Mutating a small protein binder for an acyl-CoA thioesterase: questions and predictions

The target is an acyl-CoA thioesterase from a Leptospiraceae bacterium.

Target sequence: MEYSNLNQKILRSEHRIRFSECDAFGHMNNALYLSHFIETRTAQLRDTHGFDAFEQGKTTGRNWVVQDTRIRYFFPAQLNKLVTTETRLLEFDRNTLRPEGLMYDYTTGRLHALVWFRLSYVDLERGRPARHEPEFLSLVESLLDDSPELERDDFEKRIKQIQSEGRAPVAIAS
Starting binder sequence: GVSIELRIRVFEKNGRTLVTVSPFLHYIDENGKPKVELIYFARFLFDKNGKLLKFKELIIEPFYDFKKQ

Predicted complex (target, then binder):
């Protein structure tokens, strides 16, 4: 099995917290966590699996919109700190995706935020729900997190699970 | 014709087993192009003794029209 063709379901990338992302106290602005998670997963999917949601919208006229969001803030991400953002797919169906984002300090593993999104696939011109294209559903089936221990249904239980786990540094490719 | 590729995956960790079942429908469309559609998805979670802990299924209606044979 080639590494680039690996069913890599948990995606990770690093981000240094910038001055423009912070409030006057040097803490990442809470309003910017959501855009960070969305932009980060978009880039991770492009870089890891060759899927570009922006190009999808240009080609098909359809794209995902956020229908609801649930976020828990922990310790604030701070100016100039390096953070890791992990994303994974918790669930899917013919019209929706439920990704998870987890942000923590790169060096210490200190937890910053956990987010669950519900995304709906929409025909952008008509503003109506659309079904995922069959090719995309094939990709999504391969991206679904297959961890037997993952709490994917109860946000509060997921938080407790995450808080009880030690967070490993970003895995070094072997 | 029409055929079904049954994709079954098994993942095991710490005494739990997760099994996914993904049937893919393969056919040739009216323009002569091959098509593949996921038509169902099921996920089973078992404990170390094989007891079913959780079951989830998604029925995904295919675009393929089975009434046209």
């Amino acid at each position: 099995m080639e590494y680039s063709n690996l069913n890599q379901k948990i995606l990770r990338s690093e981000h240094r917290i910038r001055f423009s992302e912070c409030d006057a106290f040097g803490h990442m602005n809470n309003a910017l966590y959501l855009s960070h998670f969305i932009e980060t997963r978009t880039a991770q999917l492009r870089d890891t699996h060759g899927f570009d949601a922006f190009e999808q919208g240009k080609t098909t006229g359809r794209n995902w919109v956020v229908q609801d969001t649930r976020i828990r803030y922990f310790f604030p991400a701070q100016l100039n700190k390096l953070v890791t953002t992990e994303t994974r797919l918790l669930e899917f169906d013919r019209n929706t995706l439920r990704p998870e984002g987890l942000m923590y300090d790169y060096t210490t593993g200190r937890l910053h935020a956990l987010v669950w999104f519900r995304l709906s696939y929409v025909d952008l011109e008509r503003g109506r729900p659309a079904r995922h294209e069959p090719e995309f559903l094939s990709l999504v089936e391969s991206l679904l997190d297959d961890s037997p221990e993952l709490e994917r249904d109860d946000f509060e239980k997921r938080i407790k699970q995450i808080q009880s786990e030690g967070r490993a540094p970003v895995a070094i490719a072997s | 014709g029409v055929s079904i590729e049954l994709r079954i995956r098994v993942f095991e960790k710490n005494g739990r087993t997760l099994v996914t079942v993904s049937p893919f429908l393969h056919y040739i469309d009216e323009n002569g192009k091959p098509k593949v559609e996921l038509i169902y998805f099921a996920r089973f979670l078992f404990d170390k003794n094989g007891k079913l802990l959780k079951f989830k299924e998604l029925i995904i209606e295919p675009f393929y029209d089975f009434k046209k044979q």

Structures and outcomes here are computed, not measured: each verdict comes from how a structure prediction model scores the interface, not from an assay.

Step 1 makes Arg9His + Phe41Thr in the starting binder, which is the best design so far. Binder Arg9, on the first strand, forms a salt bridge with target Glu141, although target Lys9, a like charge, is also close. Binder Phe41, on the fourth strand, lies against target Phe92, Glu141 and Leu144. How does the pair fare?

Prediction: Computed binding goes down sharply, and the starting binder remains the best design so far. The model finds no reliable placement for the variant, so its new contacts cannot be read. A likely reason is that threonine offers far less greasy surface than phenylalanine, but the two mutations are not separated.

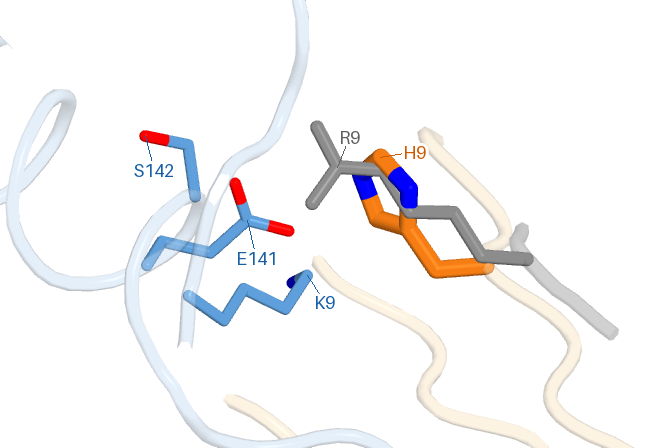
Close-up of Arg9His, laid onto the earlier design's pose, with the old side chain gray, the new one orange and target Lys9, Glu141 and Ser142 blue. Dashes in these pictures mark polar contacts in a single prediction; the text follows the consensus of the predictions, so the two can differ.

Step 2 tries Arg9Lys + Phe11Lys in the same starting binder. Arg9 again offers its salt bridge to target Glu141. Phe11, also on the first strand, rests against target Asp146 and Pro148. Does keeping a positive charge at position 9 preserve binding?

Prediction: The double mutation is strongly disfavored by the calculation and is not kept. Once more the pose is too uncertain to show new contacts. Lysine keeps the charge at position 9, so the loss of the aromatic ring at position 11 may matter, though the pair leaves this open.

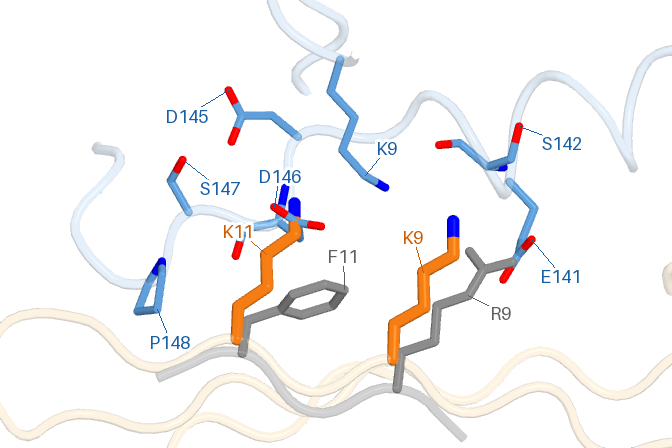
Close-up of Arg9Lys + Phe11Lys, laid onto the earlier design's pose, with target Lys9, Glu141, Asp146 and Pro148 among the residues drawn.

Step 3 combines Lys13Leu + Asn14Lys + Arg16Met, still in the starting binder. Lys13 touches target Pro148 and Glu149, Asn14 in the neighboring loop hydrogen-bonds to Glu149, and Arg16 on the second strand only grazes Pro148. Would a new positive charge facing Glu149 help?

Prediction: The trio ranks lower, and the best design so far stands. Lys14 does form a salt bridge with Glu149, and Leu13 keeps its neighbors. Elsewhere, binder Val36 and Leu38 gain backbone hydrogen bonds to target Ser138 and Pro134, while Glu61 and Phe63 lose target Arg131. These contacts do not explain the drop; a new salt bridge is evidently no guarantee.

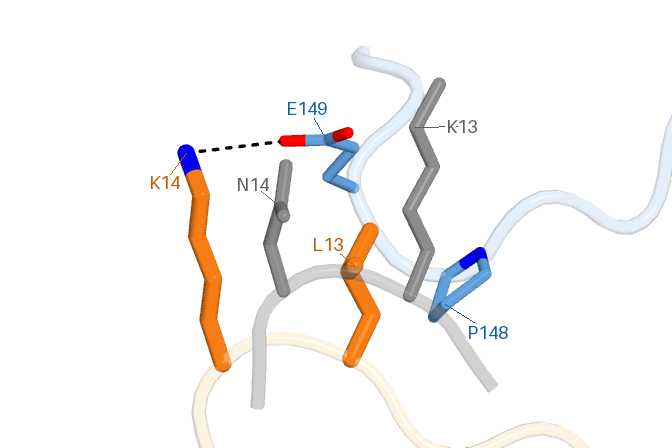
Close-up of Lys13Leu + Asn14Lys beside target Pro148 and Glu149.

Step 4 applies Phe11His + Asn14His + Glu37Val to the starting binder. Phe11 lies on target Asp146 and Pro148, Asn14 hydrogen-bonds to Glu149, and Glu37, on the third strand, rests against Pro134. What do two histidines and a valine do?

Prediction: Predicted affinity decreases, so none of the three is carried forward. His11 hydrogen-bonds to Asp146 and still touches Pro148, His14 keeps its bond to Glu149, and Val37 stays on Pro134. Glu61's backbone hydrogen bond to target Arg131 disappears. With most local contacts kept, the cause is unclear.

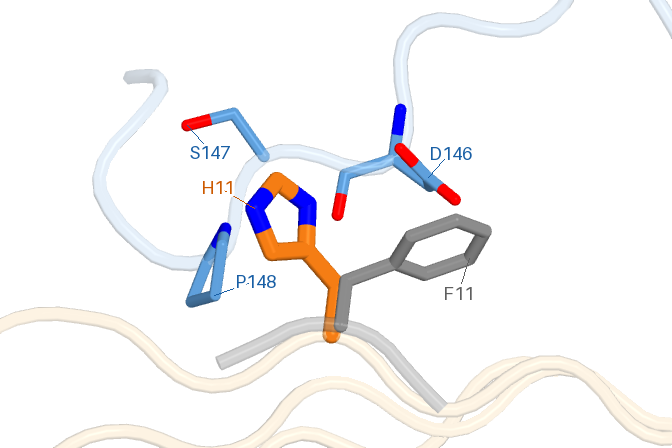
Close-up of Phe11His near target Asp146, Ser147 and Pro148.

Step 5 is a single mutation in the starting binder, Leu58Trp. Leu58 sits on the fifth strand, against target Phe92 and Asp93. Is a larger aromatic side chain welcome here?

Prediction: The predicted effect is negative and large, and leucine stays. No dependable pose emerges, so tryptophan's contacts are unknown. Since this mutation stands alone, the loss belongs to it; the likely reason is that tryptophan is too bulky for the space leucine fills.

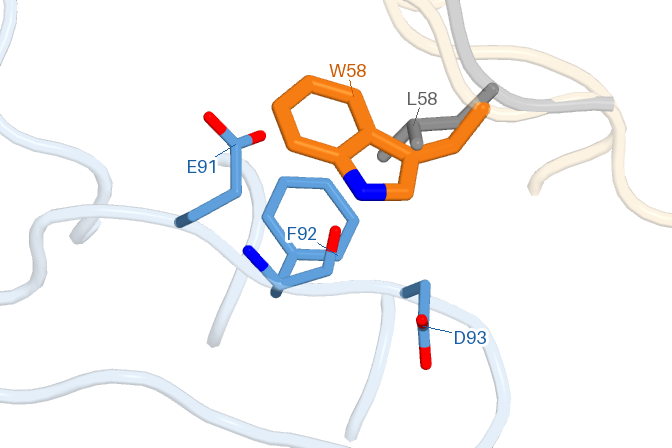
Close-up of Leu58Trp, laid onto the earlier design's pose, with target Glu91, Phe92 and Asp93.

Step 6 joins Leu45Trp + Ile59Glu + Ile60His in the starting binder. Leu45, on the fourth strand, touches target Pro148; Ile59 brushes Arg94; Ile60, in the loop after the fifth strand, contacts Arg94 and Leu137. Can this edge take more polar residues?

Prediction: The variant ranks far lower and is dropped. Its placement is too uncertain for a reading of contacts. Swapping two greasy isoleucines for a charged and a polar residue probably costs hydrophobic contact, but Leu45Trp could share the blame.

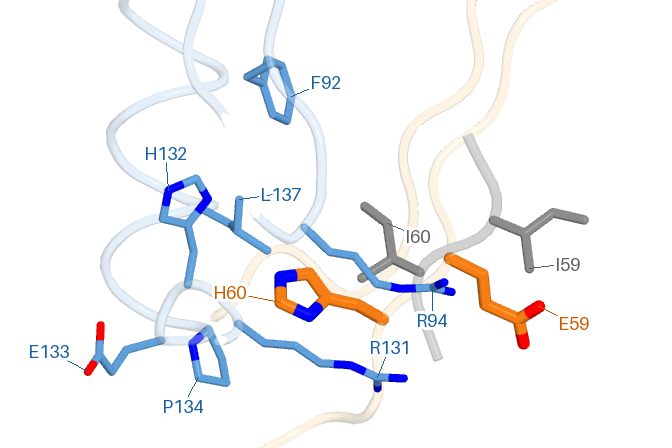
Close-up of Ile60His + Ile59Glu with target Phe92, Arg94, Arg131 and Leu137 among the residues drawn.

Step 7 places Arg16Val + Phe41Met + Leu45Ile in the starting binder. Arg16 barely meets target Pro148, Phe41 covers Phe92, Glu141 and Leu144, and Leu45 rests on Pro148. Are these greasy replacements good enough?

Prediction: Computed binding falls a long way, leaving the best design so far unchanged. The model commits to no clear pose. Methionine is hydrophobic but lacks phenylalanine's flat ring, which may be what position 41 needs; the other two mutations keep that uncertain.

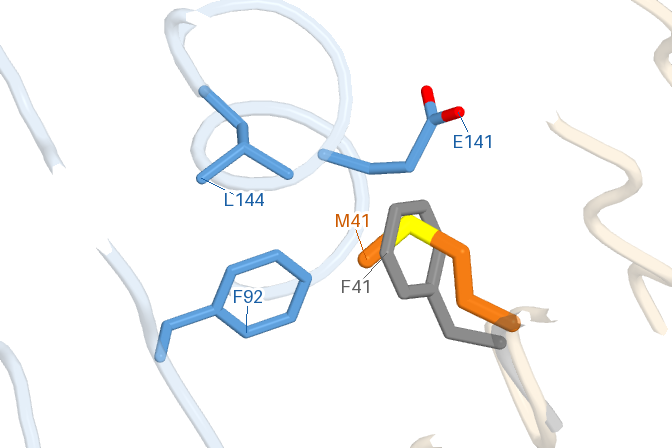
Close-up of Phe41Met with target Phe92, Glu141 and Leu144.

Step 8 tests Val36Ala + Lys54Glu + Glu61Met in the starting binder. Val36, on the third strand, has slight contact with target Pro134. Lys54, on the fifth, forms a salt bridge with Asp153, and Glu61's backbone hydrogen-bonds to Arg131. What follows when all three change?

Prediction: This combination is heavily disfavored, and none of it is kept. New contacts cannot be trusted. Glutamate at position 54 would set a negative charge against Asp153, a plausible source of repulsion, though its share of the loss is not isolated.

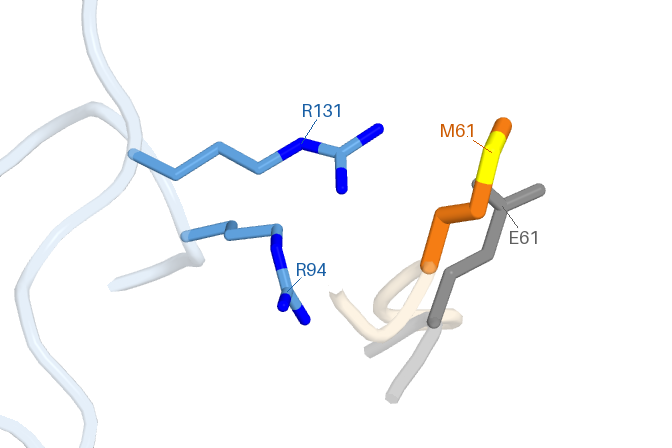
Close-up of Glu61Met with target Arg94 and Arg131.

Step 9 changes one residue of the starting binder, Val36Ile. Val36 makes only slight contact with target Pro134. Does a slightly larger greasy side chain matter?

Prediction: Hardly; the variant ranks about level with the best design so far, and valine is retained. Ile36 lightly touches Pro134 and now Ser138. The change in size is small, which fits the flat result.

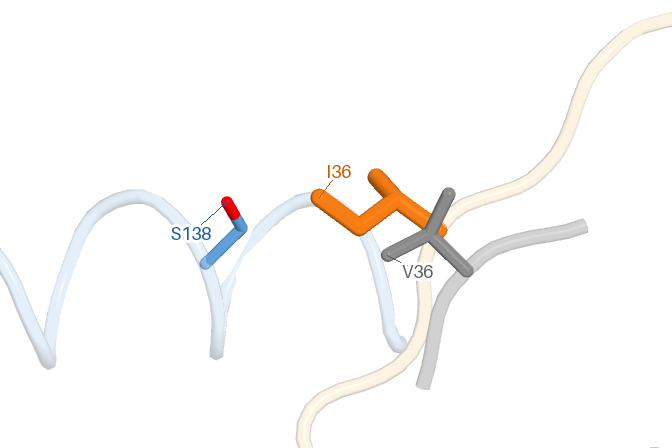
Close-up of Val36Ile beside target Ser138.

Step 10 pairs Arg9Met + Leu38Val in the starting binder. Arg9 holds its salt bridge with target Glu141, and Leu38, on the third strand, lies against Phe92 and Glu141. Can an uncharged side chain replace the arginine?

Prediction: Predicted affinity decreases greatly, and both original residues stay. The pose is not reliable enough to inspect. Methionine cannot form a salt bridge with Glu141, a likely part of the cost, but the shorter valine at position 38 may contribute.

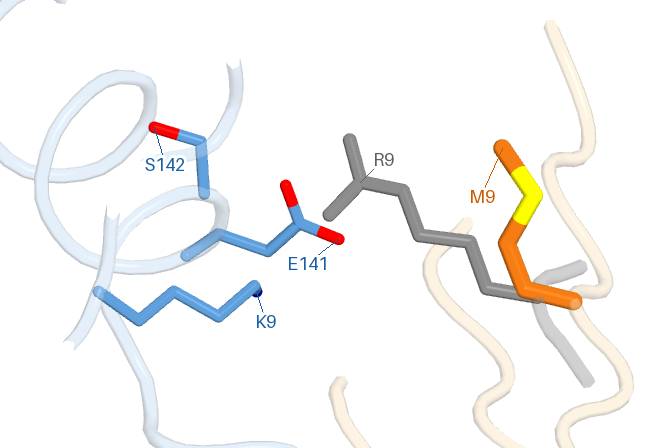
Close-up of Arg9Met, laid onto the earlier design's pose, with target Lys9, Glu141 and Ser142.

Step 11 makes Pro62Trp alone in the starting binder. Pro62 is in the loop near the binder's end and meets target Arg131 only lightly. Could a big aromatic residue gain a hold there?

Prediction: The mutation ranks lower and is set aside. Trp62 finds no lasting target contact, and Glu61 and Phe63 both lose Arg131. Leu38 gains Leu137 and Lys56 gains a salt bridge with Glu91, yet these do not rescue the score. Tryptophan's bulk may simply be unsuited to this loop.

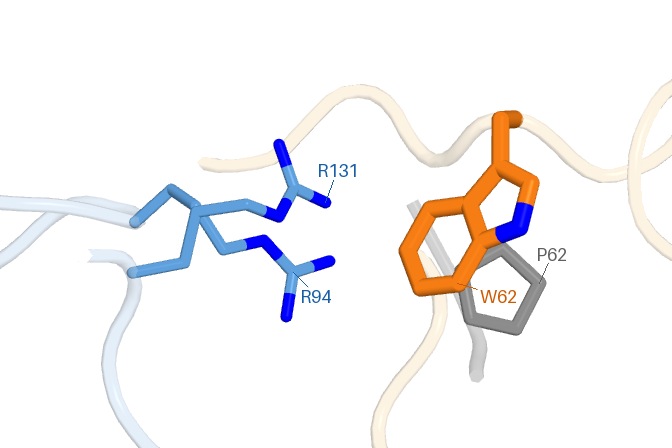
Close-up of Pro62Trp, with the old binder laid onto the new pose, near target Arg94 and Arg131.

Step 12 introduces Arg9Glu + Arg16Leu + Glu61Gln into the starting binder. Arg9 pairs with target Glu141, Arg16 grazes Pro148, and Glu61's backbone hydrogen-bonds to Arg131. What does reversing the charge at position 9 do in this company?

Prediction: The predicted effect is strongly negative, and the trio is rejected. No trustworthy contacts are available. Glu9 would face Glu141 with the same charge, so repulsion is a reasonable suspicion, not a proven cause.

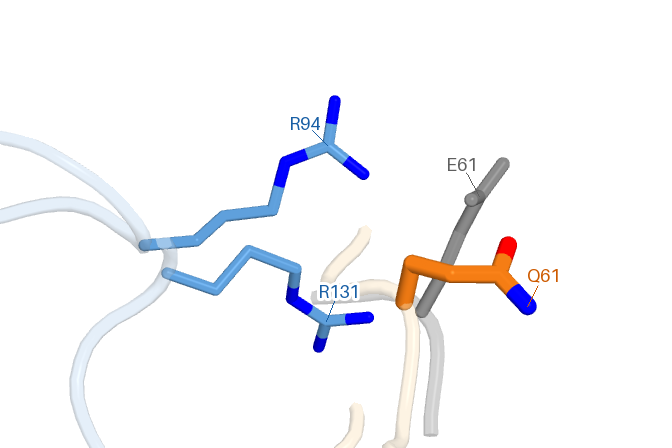
Close-up of Glu61Gln, laid onto the earlier design's pose, with target Arg94 and Arg131.

Step 13 combines Glu37Val + Leu45Phe in the starting binder. Glu37 rests against target Pro134, and Leu45 against Pro148. Does more hydrophobic surface pay off?

Prediction: It does not; computed binding goes down, and the pair is not carried forward. Val37 keeps Pro134, but Phe45 only skims Pro148. Arg7 loses its salt bridge with Glu141, while Lys56 gains ones with Glu91 and Asp153. Phenylalanine's larger size may fit poorly at position 45.

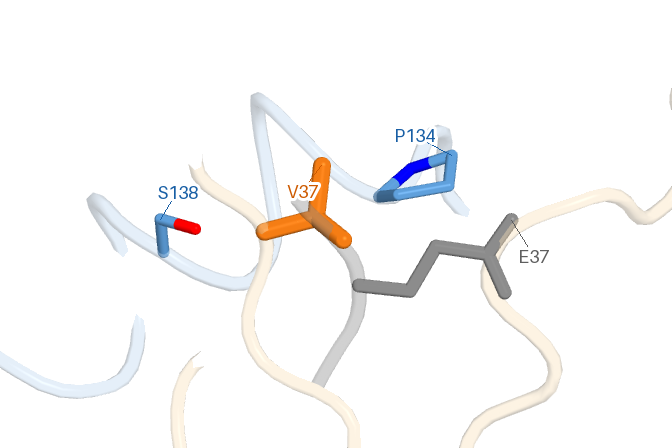
Close-up of Glu37Val with target Pro134 and Ser138.

Step 14 makes only Phe63Asn in the starting binder. Phe63, in the loop near the binder's end, lies against target Arg131. What happens when this aromatic residue becomes small and polar?

Prediction: The mutation is favored by the calculation, and Phe63Asn is carried forward in a new best design so far. Asn63 touches Pro134 instead. Val36 and Leu38 gain backbone hydrogen bonds to Ser138 and Pro134, and Leu38 also reaches Leu137, while Glu61 loses its bond to Arg131. The smaller side chain may suit this loop better; similar gains in step 3 did not help, so they are not the whole story.

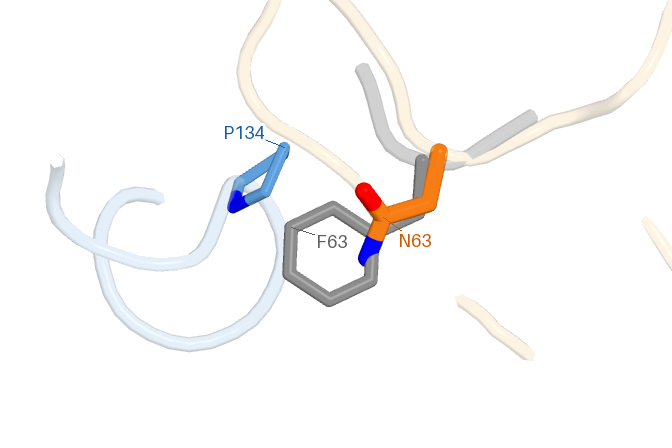
Close-up of Phe63Asn, with the old binder laid onto the new pose, near target Pro134.

Step 15 returns to position 41, adding Phe41Leu alone to the design with Asn63. Phe41 covers target Phe92, Glu141 and Leu144. Is any greasy residue enough?

Prediction: The variant ranks much lower, so phenylalanine stays. The pose is again unclear. Here the loss is isolated: leucine is hydrophobic but smaller and not aromatic, which suggests that the ring itself is valuable.

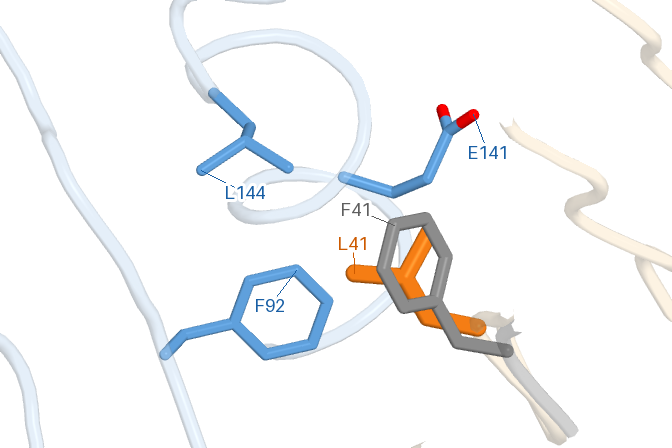
Close-up of Phe41Leu, laid onto the earlier design's pose, with target Phe92, Glu141 and Leu144.

Step 16 adds Phe11Ser + Val36Ile to the design with Asn63. Phe11 rests on target Asp146 and Pro148, and Val36 now makes a backbone hydrogen bond to Ser138. Can the first strand give up its phenylalanine?

Prediction: Computed binding drops steeply, and neither mutation is kept. No firm pose is available. Val36Ile alone was neutral in the starting binder, so suspicion falls on the small, polar Ser11, but this step does not separate them.

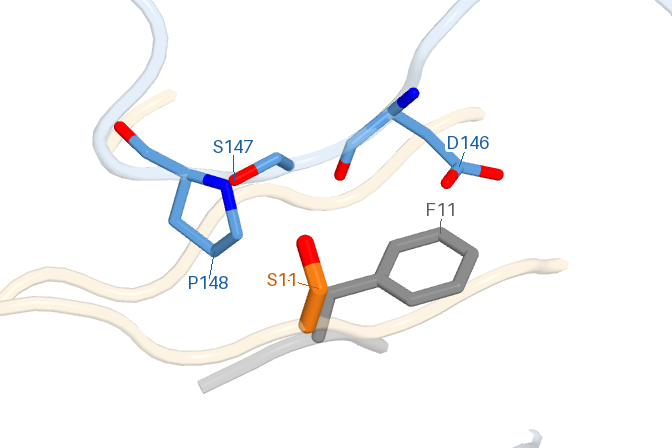
Close-up of Phe11Ser, laid onto the earlier design's pose, with target Asp146, Ser147 and Pro148.

Step 17 tries His26Leu + Val36Ile, again in the design with Asn63. His26, on the second strand, has no lasting target contact, and Val36 keeps its backbone hydrogen bond to Ser138. Does this pair change anything?

Prediction: Predicted affinity increases, and both mutations join Asn63 in the best design so far. Ile36 keeps the hydrogen bond and adds side-chain contact with Ser138, plausibly because it is larger. Leu26 still touches nothing steadily, so the contacts do not show what it contributes.

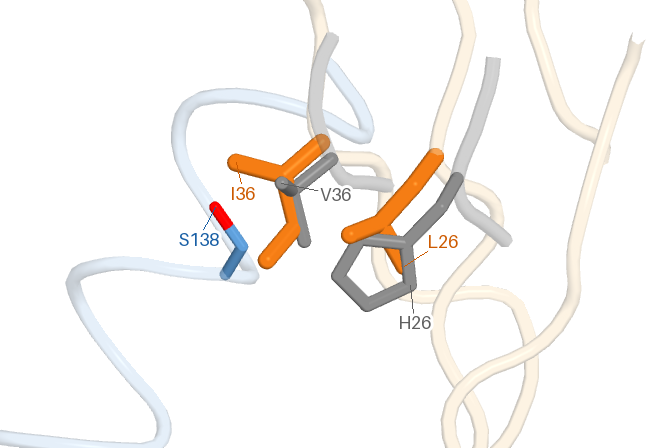
Close-up of Val36Ile + His26Leu with target Ser138.

Step 18 adds Arg7Leu + Phe11Ser + Glu12Arg to that design. Arg7 forms a salt bridge with target Glu141, Phe11 touches Asp146 and Pro148, and Glu12 barely reaches Pro148. All three lie on the first strand. What is the combined effect?

Prediction: The trio ranks higher, and all three mutations are carried forward. Leu7 only grazes Glu141, Ser11 keeps Pro148 but not Asp146, Arg12 stays at the margin, and Ile59 loses a backbone hydrogen bond to Arg94. Contacts are lost rather than gained, so they do not explain the rise, and no single mutation can take the credit.

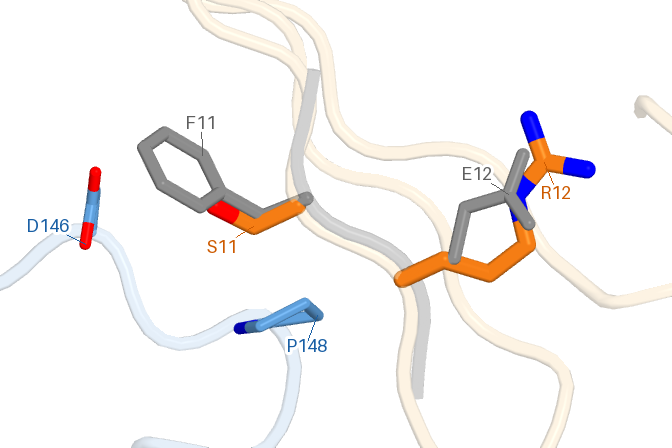
Close-up of Phe11Ser + Glu12Arg with target Asp146 and Pro148.

The overall best design is therefore the one from step 18, carrying Arg7Leu, Phe11Ser, Glu12Arg, His26Leu, Val36Ile and Phe63Asn. It ranks far higher than the starting binder.

Final binder sequence: GVSIELLIRVSRKNGRTLVTVSPFLLYIDENGKPKIELIYFARFLFDKNGKLLKFKELIIEPNYDFKKQ

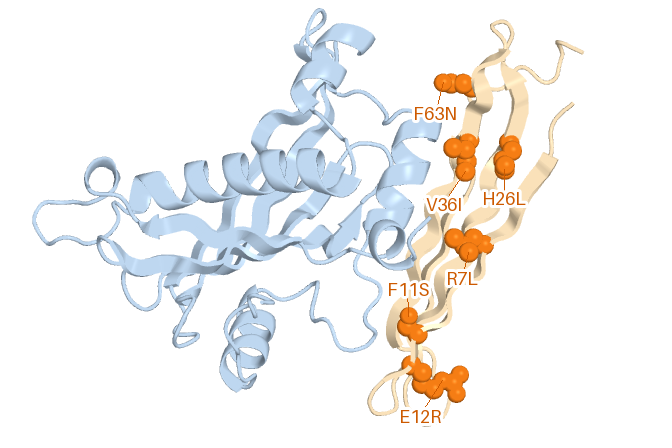
The whole final complex, with the target pale blue, the binder pale orange and the side chains that differ from the start shown as orange spheres.

What does this target want from a binder? The predictions favor an aromatic phenylalanine at position 41, against target Phe92, Glu141 and Leu144, and a leucine at position 58, against Phe92 and Asp93; single mutations support both. They also favor arginine at position 9, facing Glu141: histidine, lysine, methionine and glutamate all accompany large losses, though always beside other mutations. Leucine at 45, against Pro148, and lysine at 54, paired with Asp153, look worth keeping on similar, less certain grounds. Near the binder's end, small and polar Asn63 by Pro134 is favored over phenylalanine, and tryptophan at 62 is best avoided. Position 36 accepts valine or isoleucine. Position 11 depends on its surroundings, since serine appears in both a steep loss and a gain. Finally, counting contacts is a poor guide: an added salt bridge can accompany a loss, and the Arg7 salt bridge can go while the predicted ranking rises.